A glutamate projecting from a helix, next to a strand with an accessible backbone edge, marked the binding site on the target, an N-acetyltransferase from Flavobacteriales. The binder was a 119-residue nanobody. All structures and binding effects described here were computed, and none was tested at the bench.

Target sequence: MGNLIINDNTFLRQFEVEIEKDLAKIEYALQDRKIFLTKLIIPSSNSNPDFEETFIREVFEIIKEKNIRIMPTSPQIRKFIKKHKEFKNLLPIGVRL

Starting nanobody: QVQLVESGGGLVQAGGSLRLSCGASGTTVVLYRMGWYRQASGKQRELVASINSNGRTNYADSVKGRFTISRDNAKNTVYLQMNSLKPEDTAVYYCKAIRLEGRIYDFYWGQGTQVTVSS

Computed backbone of the complex, before any changes:
């Protein structure tokens, strides 16, 4: 149960969600049909303990739609993939967490 | 405020049929990709079926030939017709709406409806 509106800000290379006039962000870099998810920023105004997991999950669903591979260099995103093994197939071949 | 409400779940014997409905309010589903997901106890939520705004469908291998997703944009409703039900279809079924508008992605989930298939 939850609404989530994610803006793909391709100029700043980040996925964004507004929280209380602040932005939650997943910064990324695109290279060679891979998307590097480099940093997760959640503002302190966020009061939803499930927000981080929800945000990462829906970003992965966006990326899955685009048929590109994920390089999860952010610690929080690496932890998410370890917990949610159904997304391991989005990693490039041979990449281990 | 956007809400998705699933209905039509219940207890059914193996081999039986159920039709799930997902009614939307606060938006129209015409521009959305709609999907049904399910989560069995102790398992991860998985995609069952999806239908794009243009009507193109996609199904999980485990339900192909048995389940049919459809949409009625005039009623703002999405359906999942479930035939030849098996005990392994037992799960909570969730409706999901996804809209891509330029670079903006809207995600909405329903609260779920229980489907239990007895042997």
């Amino acid at each position: 149960m939850g609404n989530l509106i994610i803006n793909d800000n391709t100029f700043l290379r980040q996925f964004e969600v507004e929280i209380e006039k602040d932005l939650a962000k997943i910064e990324y870099a695109l290279q060679d049909r891979k998307i590097f998810l480099t940093k997760l920023i959640i503002p302190s105004s966020n009061s939803n303990p499930d927000f981080e997991e929800t945000f990462i999950r829906e970003v992965f669903e966006i990326i899955k739609e685009k048929n590109i591979r994920i390089m999860p260099t952010s610690p929080q995103i690496r932890k998410f993939i370890k917990k949610h093994k159904e997304f391991k197939n989005l990693l490039p071949i041979g990449v281990r967490l | 405020q956007v809400q998705l409400v699933e209905s039509g779940g219940g207890l059914v014997q193996a081999g039986g049929s159920l039709r799930l409905s997902c009614g939307a309010s606060g938006t129209t589903v015409v521009l959305y990709r709609m999907g049904w997901y399910r989560q069995a106890s102790g398992k991860q939520r998985e995609l069952v079926a999806s239908i794009n705004s243009n009507g193109r469908t996609n199904y999980a291998d485990s339900v192909k030939g048995r389940f049919t997703i459809s949409r009625d944009n005039a009623k703002n409703t999405v359906y999942l017709q479930m035939n030849s039900l098996k005990p392994e279809d037992t799960a909570v079924y969730y409706c999901k709406a996804i809209r891509l508008e330029g670079r903006i992605y809207d995600f909405y989930w329903g609260q779920g409806t229980q489907v239990t298939v007895s042997s």

Residues are numbered sequentially, without an antibody scheme. That glutamate, target E58, formed a salt bridge with binder K96, and target E65 formed another with binder R33. In the binder's CDR3, R103, Y105 and F107 made backbone hydrogen bonds to target D8, I6 and L4, respectively, much like a neighboring β-strand. Each mutant was built on the baseline, the best design up to that point, and compared with it. All swaps were in the binder.

## Mutant 1: positions 103 and 106

R103->Q/D106->T made the nanobody more likely to bind, by the model. Like the arginine, Q103 hydrogen-bonded to target T10 and the D8 backbone, although it no longer lay against T10. Position 106 only grazed target L4 and I5 before and after, and binder Y105 lost side-chain contact with target I6. Threonine suits an extended strand better than aspartate, but neither swap could be credited alone. Both were carried forward.

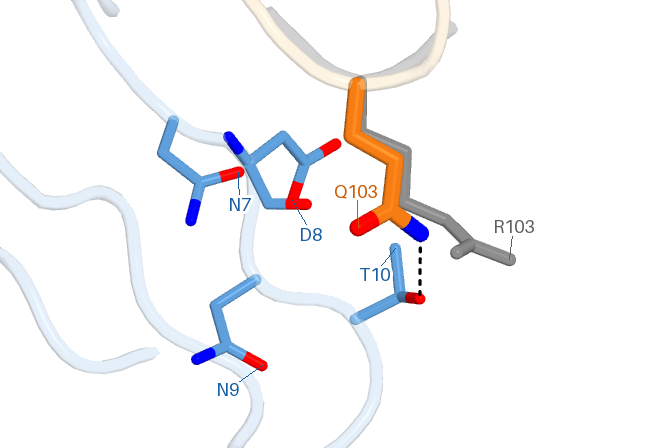
R103->Q near target N7, D8, N9 and T10, with the old side chain gray, the new one orange and target residues blue. Throughout, dashed lines are the polar contacts of just the one model drawn; the text follows the consensus of the predictions, so the two can differ.

## Mutant 2: position 107

With F107->W, the model judged binding far less likely and could not place the nanobody reliably. F107 had nestled among target L4, I6, E58 and I62, between strand and helix. The larger indole ring may not have fitted there.

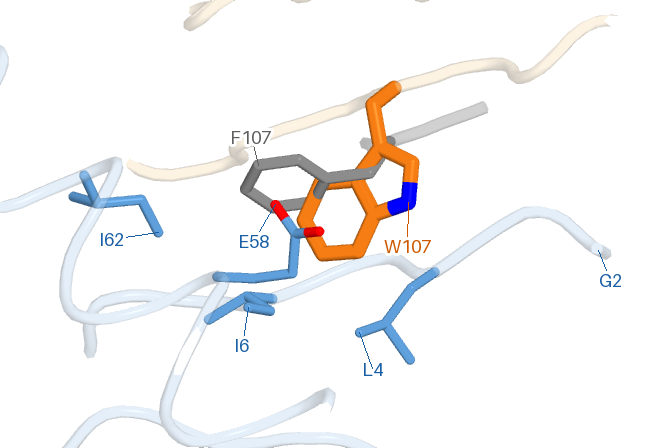
F107->W with target G2, L4, I6, E58 and I62.

## Mutant 3: position 105

Y105->R sharply lowered the predicted chance of binding. The tyrosine had bonded to the target I6 backbone and rested against I62, whereas the mutant yielded no dependable complex. A flexible, charged side chain was probably a poor substitute for a phenol ring on this partly hydrophobic surface.

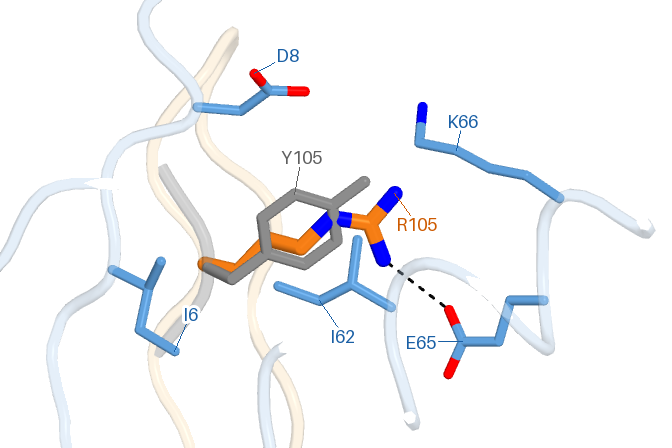
Y105->R with target I6, D8, I62, E65 and K66.

## Mutant 4: positions 96 and 104

The K96->F/I104->V mutant was less likely to bind, by the model. F96 gave up the salt bridge to target E58 and found no lasting partner, while V104 still touched target N7. New contacts from binder Y32, Y37 and R45 to target E65, E61 and M1, respectively, did not compensate. The lost charge pair was a plausible cost, but the valine could also have contributed.

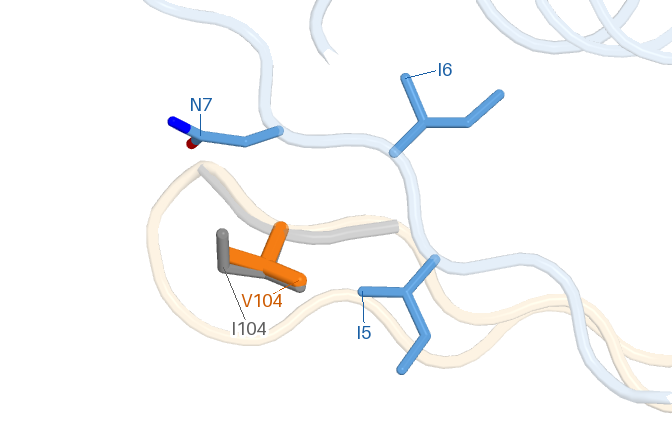
I104->V with target I5, I6 and N7.

## Mutant 5: position 33

R33->Q, in CDR1, raised the modeled likelihood of binding. Glutamine replaced the salt bridge to target E65 with a hydrogen bond and stayed close against that residue, which binder Y32 now also reached. A shorter, neutral donor apparently served this glutamate well and may have made room for the tyrosine. Q33 joined the baseline.

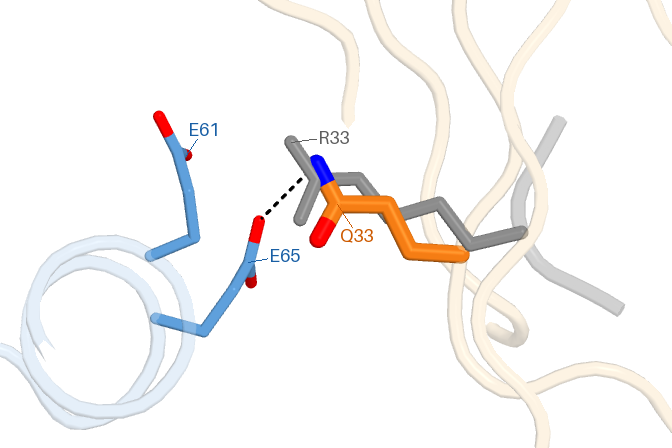
R33->Q with target E61 and E65.

## Mutant 6: position 104

I104->G left the nanobody much less likely to bind in the model, which gave no trustworthy placement. Glycine removed the side chain that had leaned on target N7, and its flexibility may have loosened the stretch of CDR3 paired with the target.

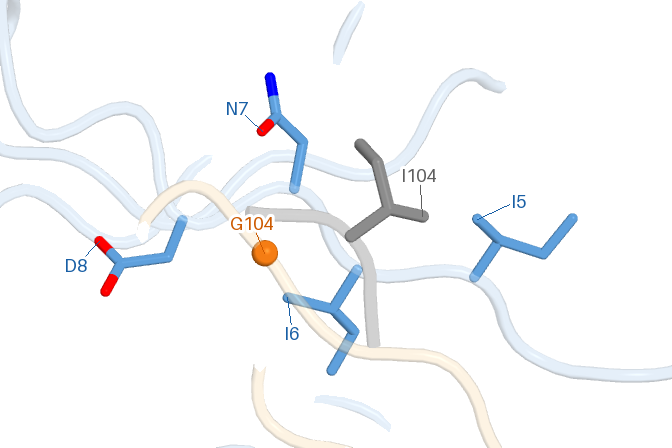
I104->G laid onto the earlier design's pose, with target I5, I6, N7 and D8.

## Mutant 7: position 106

Binding was predicted to be far less likely after T106->E. Threonine had lain against target I5, but the glutamate held no consistent contact, and the nanobody docked differently. A long, charged side chain probably suited that hydrophobic neighbor poorly, although the starting design had accommodated the shorter aspartate.

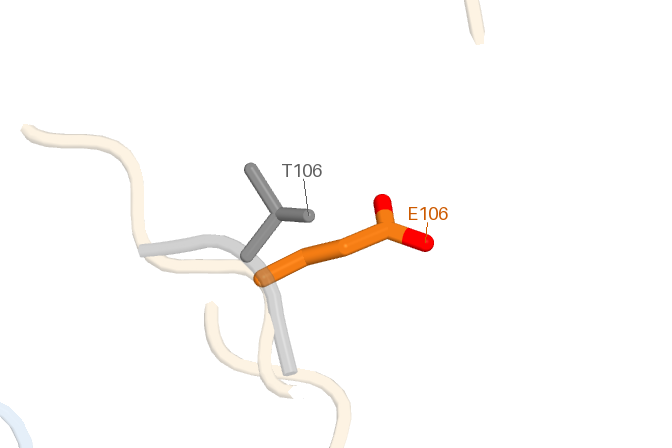
T106->E with the old binder laid onto the new pose and no target residue near enough to draw.

## Mutant 8: positions 104 and 107

I104->V/F107->R greatly reduced the computed likelihood of binding. R107 kept the backbone bond to target L4 and added a salt bridge to E58 and a hydrogen bond to the G2 backbone, but lost the ring's close fit with L4, I6 and I62. The nanobody moved, V104 merely brushed the target strand, and binder Y105 gained contacts with target I6 and E58. The polar gains seemingly could not replace hydrophobic burial, though the two swaps were not separated.

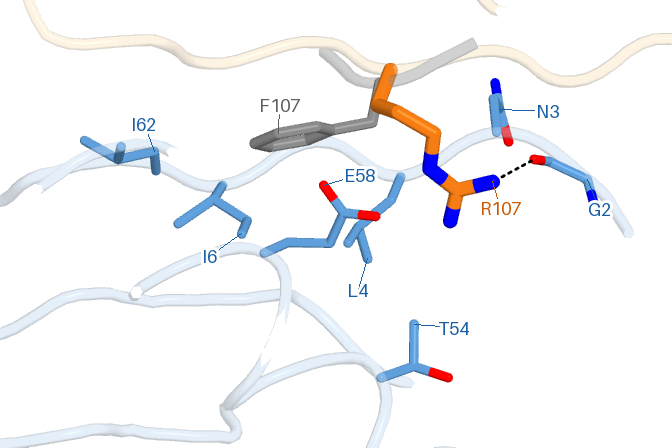
F107->R with target G2, N3, L4, I6, T54, E58 and I62.

## Mutant 9: position 104

I104->V alone was less likely to bind, by the model. Valine still met target N7, but binder Y32 lost touch with target E65. Isoleucine's extra carbon may have improved the fit against the strand. This swap could thus account for some or all of the decline in mutant 4, but probably only part of the larger one in mutant 8.

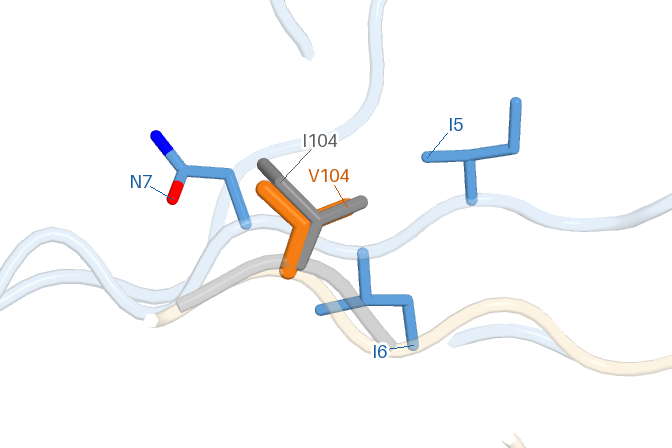
I104->V beside target I5, I6 and N7.

## Mutant 10: position 106

T106->I left the nanobody about as likely to bind as the baseline, by the model. Both β-branched side chains sat against target I5, suggesting that the threonine hydroxyl was dispensable. Binder Q3, Q44 and W109 gained contacts with target M1, E86 and G2, respectively, while Y32 lost its contact with target E65. Threonine was retained.

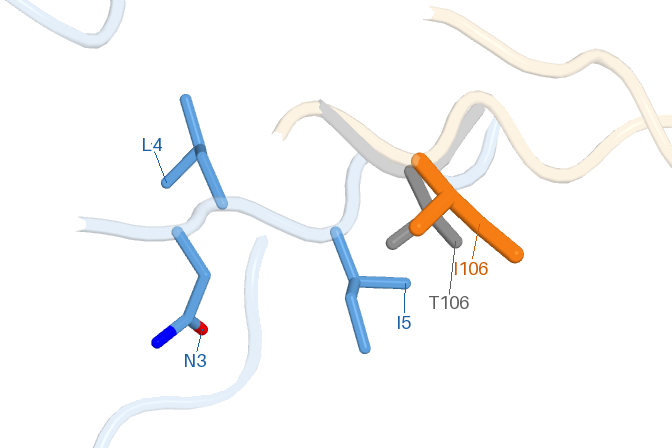
T106->I with target N3, L4 and I5.

## Mutant 11: position 104

The model rated I104->N far less likely to bind. The contact with target N7 disappeared, and the nanobody adopted another orientation. Asparagine could in principle hydrogen-bond to N7, but the series of isoleucine, valine, glycine and asparagine suggested that nonpolar bulk and a preference for strand geometry mattered more.

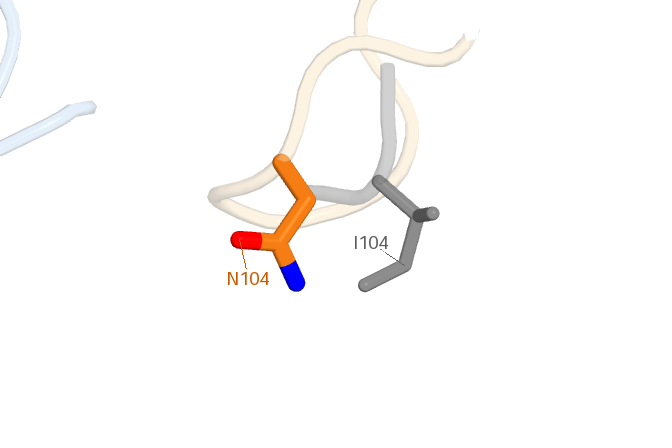
I104->N with the old binder laid onto the new pose and no target residue within drawing range.

## Mutant 12: positions 105 and 108

Y105->E/Y108->S made binding much less likely in the model, and no reliable complex emerged. The two rings had covered target I62 and N3, respectively. Losing both and placing a carboxylate near an acidic helix could explain the result, but the share of each swap was unknown.

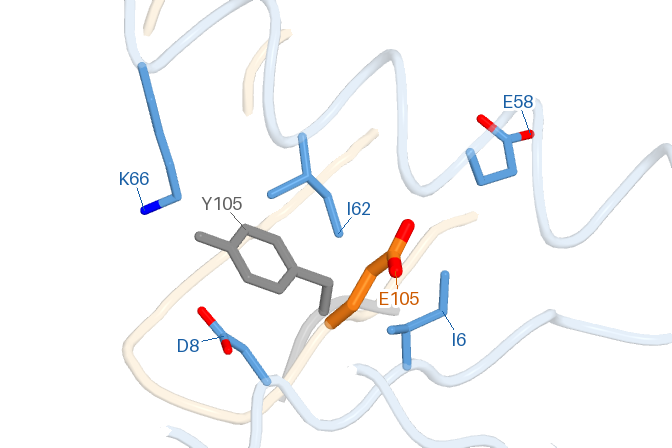
Y105->E laid onto the earlier design's pose, with target I6, D8, E58, I62 and K66.

## Mutant 13: positions 107 and 108

For F107->L/Y108->W, the predicted chance of binding fell steeply. L107 preserved the backbone bond and the contacts with target L4, I6 and E58 but no longer reached I62. W108 lay against target N3 as the tyrosine had, and binder Y32 parted from target E65. These modest changes did not explain so large a drop or identify the swap responsible.

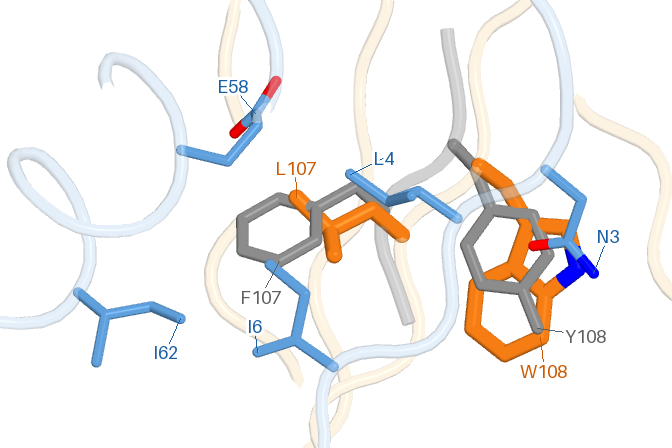
F107->L/Y108->W with target N3, L4, I6, E58 and I62.

## Mutant 14: position 105

Y105->F was far less likely to bind, by the model, which found no convincing arrangement of the two proteins. Only a hydroxyl had been removed, so a ring to cover target I62 was evidently insufficient. That hydroxyl could hydrogen-bond to target K66, as Y105 did in the starting design, although the bond was not evident in this baseline.

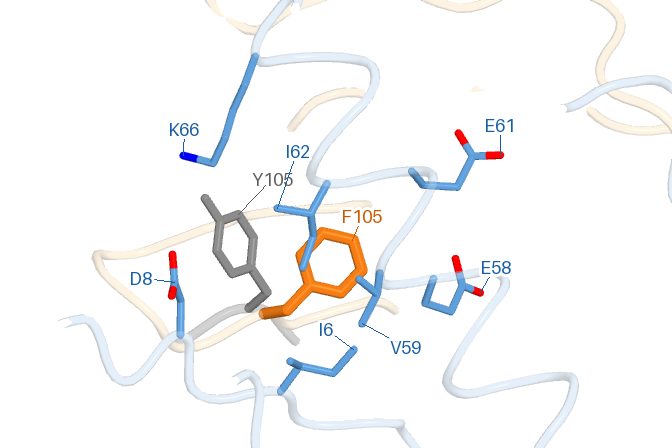
Y105->F laid onto the earlier design's pose, with target I6, D8, E58, V59, E61, I62 and K66.

## Mutant 15: position 107

F107->I made binding more likely, according to the model. Isoleucine kept the backbone bond to target L4 and touched I6 and E58, giving up side-chain contact with L4 and I62. Binder W109 gained hydrogen bonds to target N3 and E58, and Q44 reached target E86, while Y32 left target E65. A compact, β-branched residue may have let the strands settle together. Losing I62 was therefore unlikely to explain mutant 13 by itself. I107 entered the baseline.

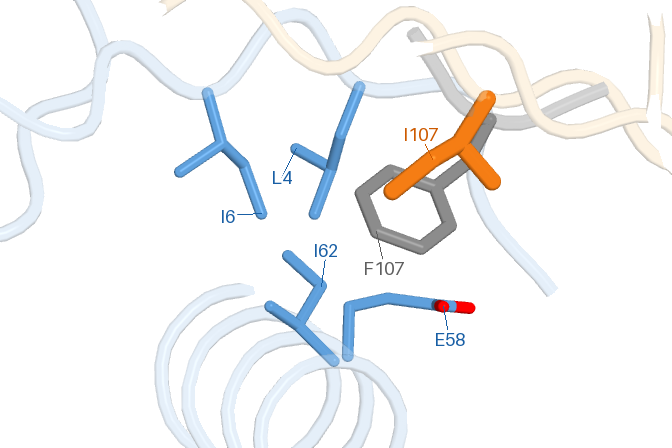
F107->I with target L4, I6, E58 and I62.

## Mutant 16: position 58

N58->A, in the binder's CDR2, lowered the modeled likelihood of binding. Neither side chain engaged the target consistently, and binder W109 merely traded a backbone hydrogen bond with target N3 for one with G2. The contacts offered no clear explanation.

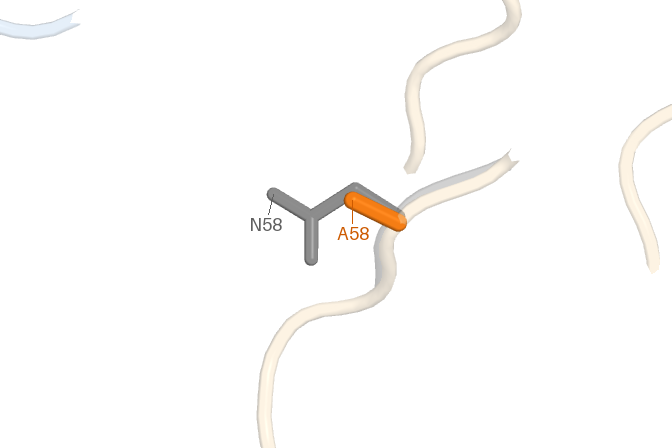
Binder N58->A, with no target residue near enough to draw.

## Mutant 17: position 28

With T28->I, the nanobody was more likely to bind, by the model. Neither residue at this CDR1 position maintained contact with the target, but the nanobody repositioned. Binder Y32 now lay against target I62 and E65 and hydrogen-bonded to the I62 backbone, while Q44 left target H84 and E86 and Q103 lost side-chain contact with target D8. The benefit was probably indirect, perhaps through the shape of CDR1. The swap was kept.

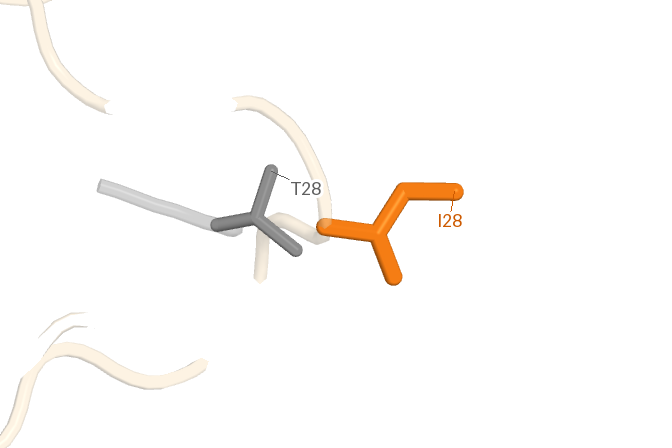
T28->I with the old binder laid onto the new pose and no target residue close enough to show.

## What the predictions favored

Mutant 17, carrying T28->I/R33->Q/R103->Q/D106->T/F107->I, was the best design. By the model, it was far more likely to bind than the starting nanobody, and its interface was predicted with confidence.

Final nanobody: QVQLVESGGGLVQAGGSLRLSCGASGTIVVLYQMGWYRQASGKQRELVASINSNGRTNYADSVKGRFTISRDNAKNTVYLQMNSLKPEDTAVYYCKAIRLEGQIYTIYWGQGTQVTVSS

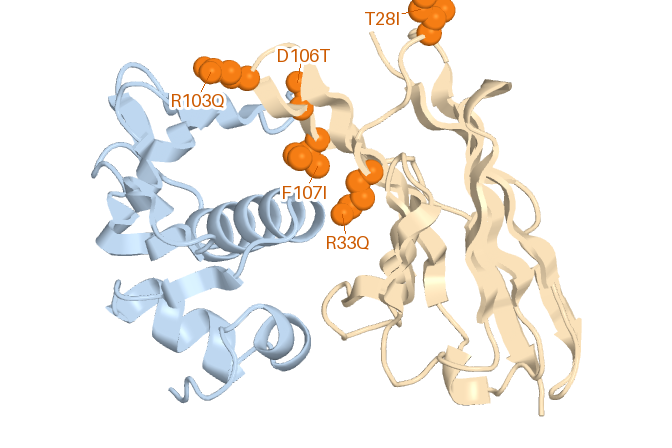
The final complex, with the target pale blue, the binder pale orange and side chains that differ from the start as orange spheres.

The predictions favored a CDR3 paired with the target strand, with backbone bonds from binder Q103, Y105 and I107 to target D8, I6 and L4. The preferred side chains were isoleucine at 104 against target N7, tyrosine at 105 reaching target I62 and K66, an uncharged β-branched residue at 106, and a compact isoleucine at 107 near target L4 and E58. Binder Y108 covered target N3 and K96 paired with target E58, though neither was tested alone.

Along the target helix, the model favored neutral hydrogen-bond donors: binder Q33 for target E61 and E65, supported by N52 at E65 and Y32 at I62. Away from direct contact, it preferred binder I28 and N58. The changes to avoid, by these predictions, were smaller or polar residues at 104, loss of the tyrosine or even its hydroxyl at 105, glutamate at 106, and tryptophan or probably arginine at 107.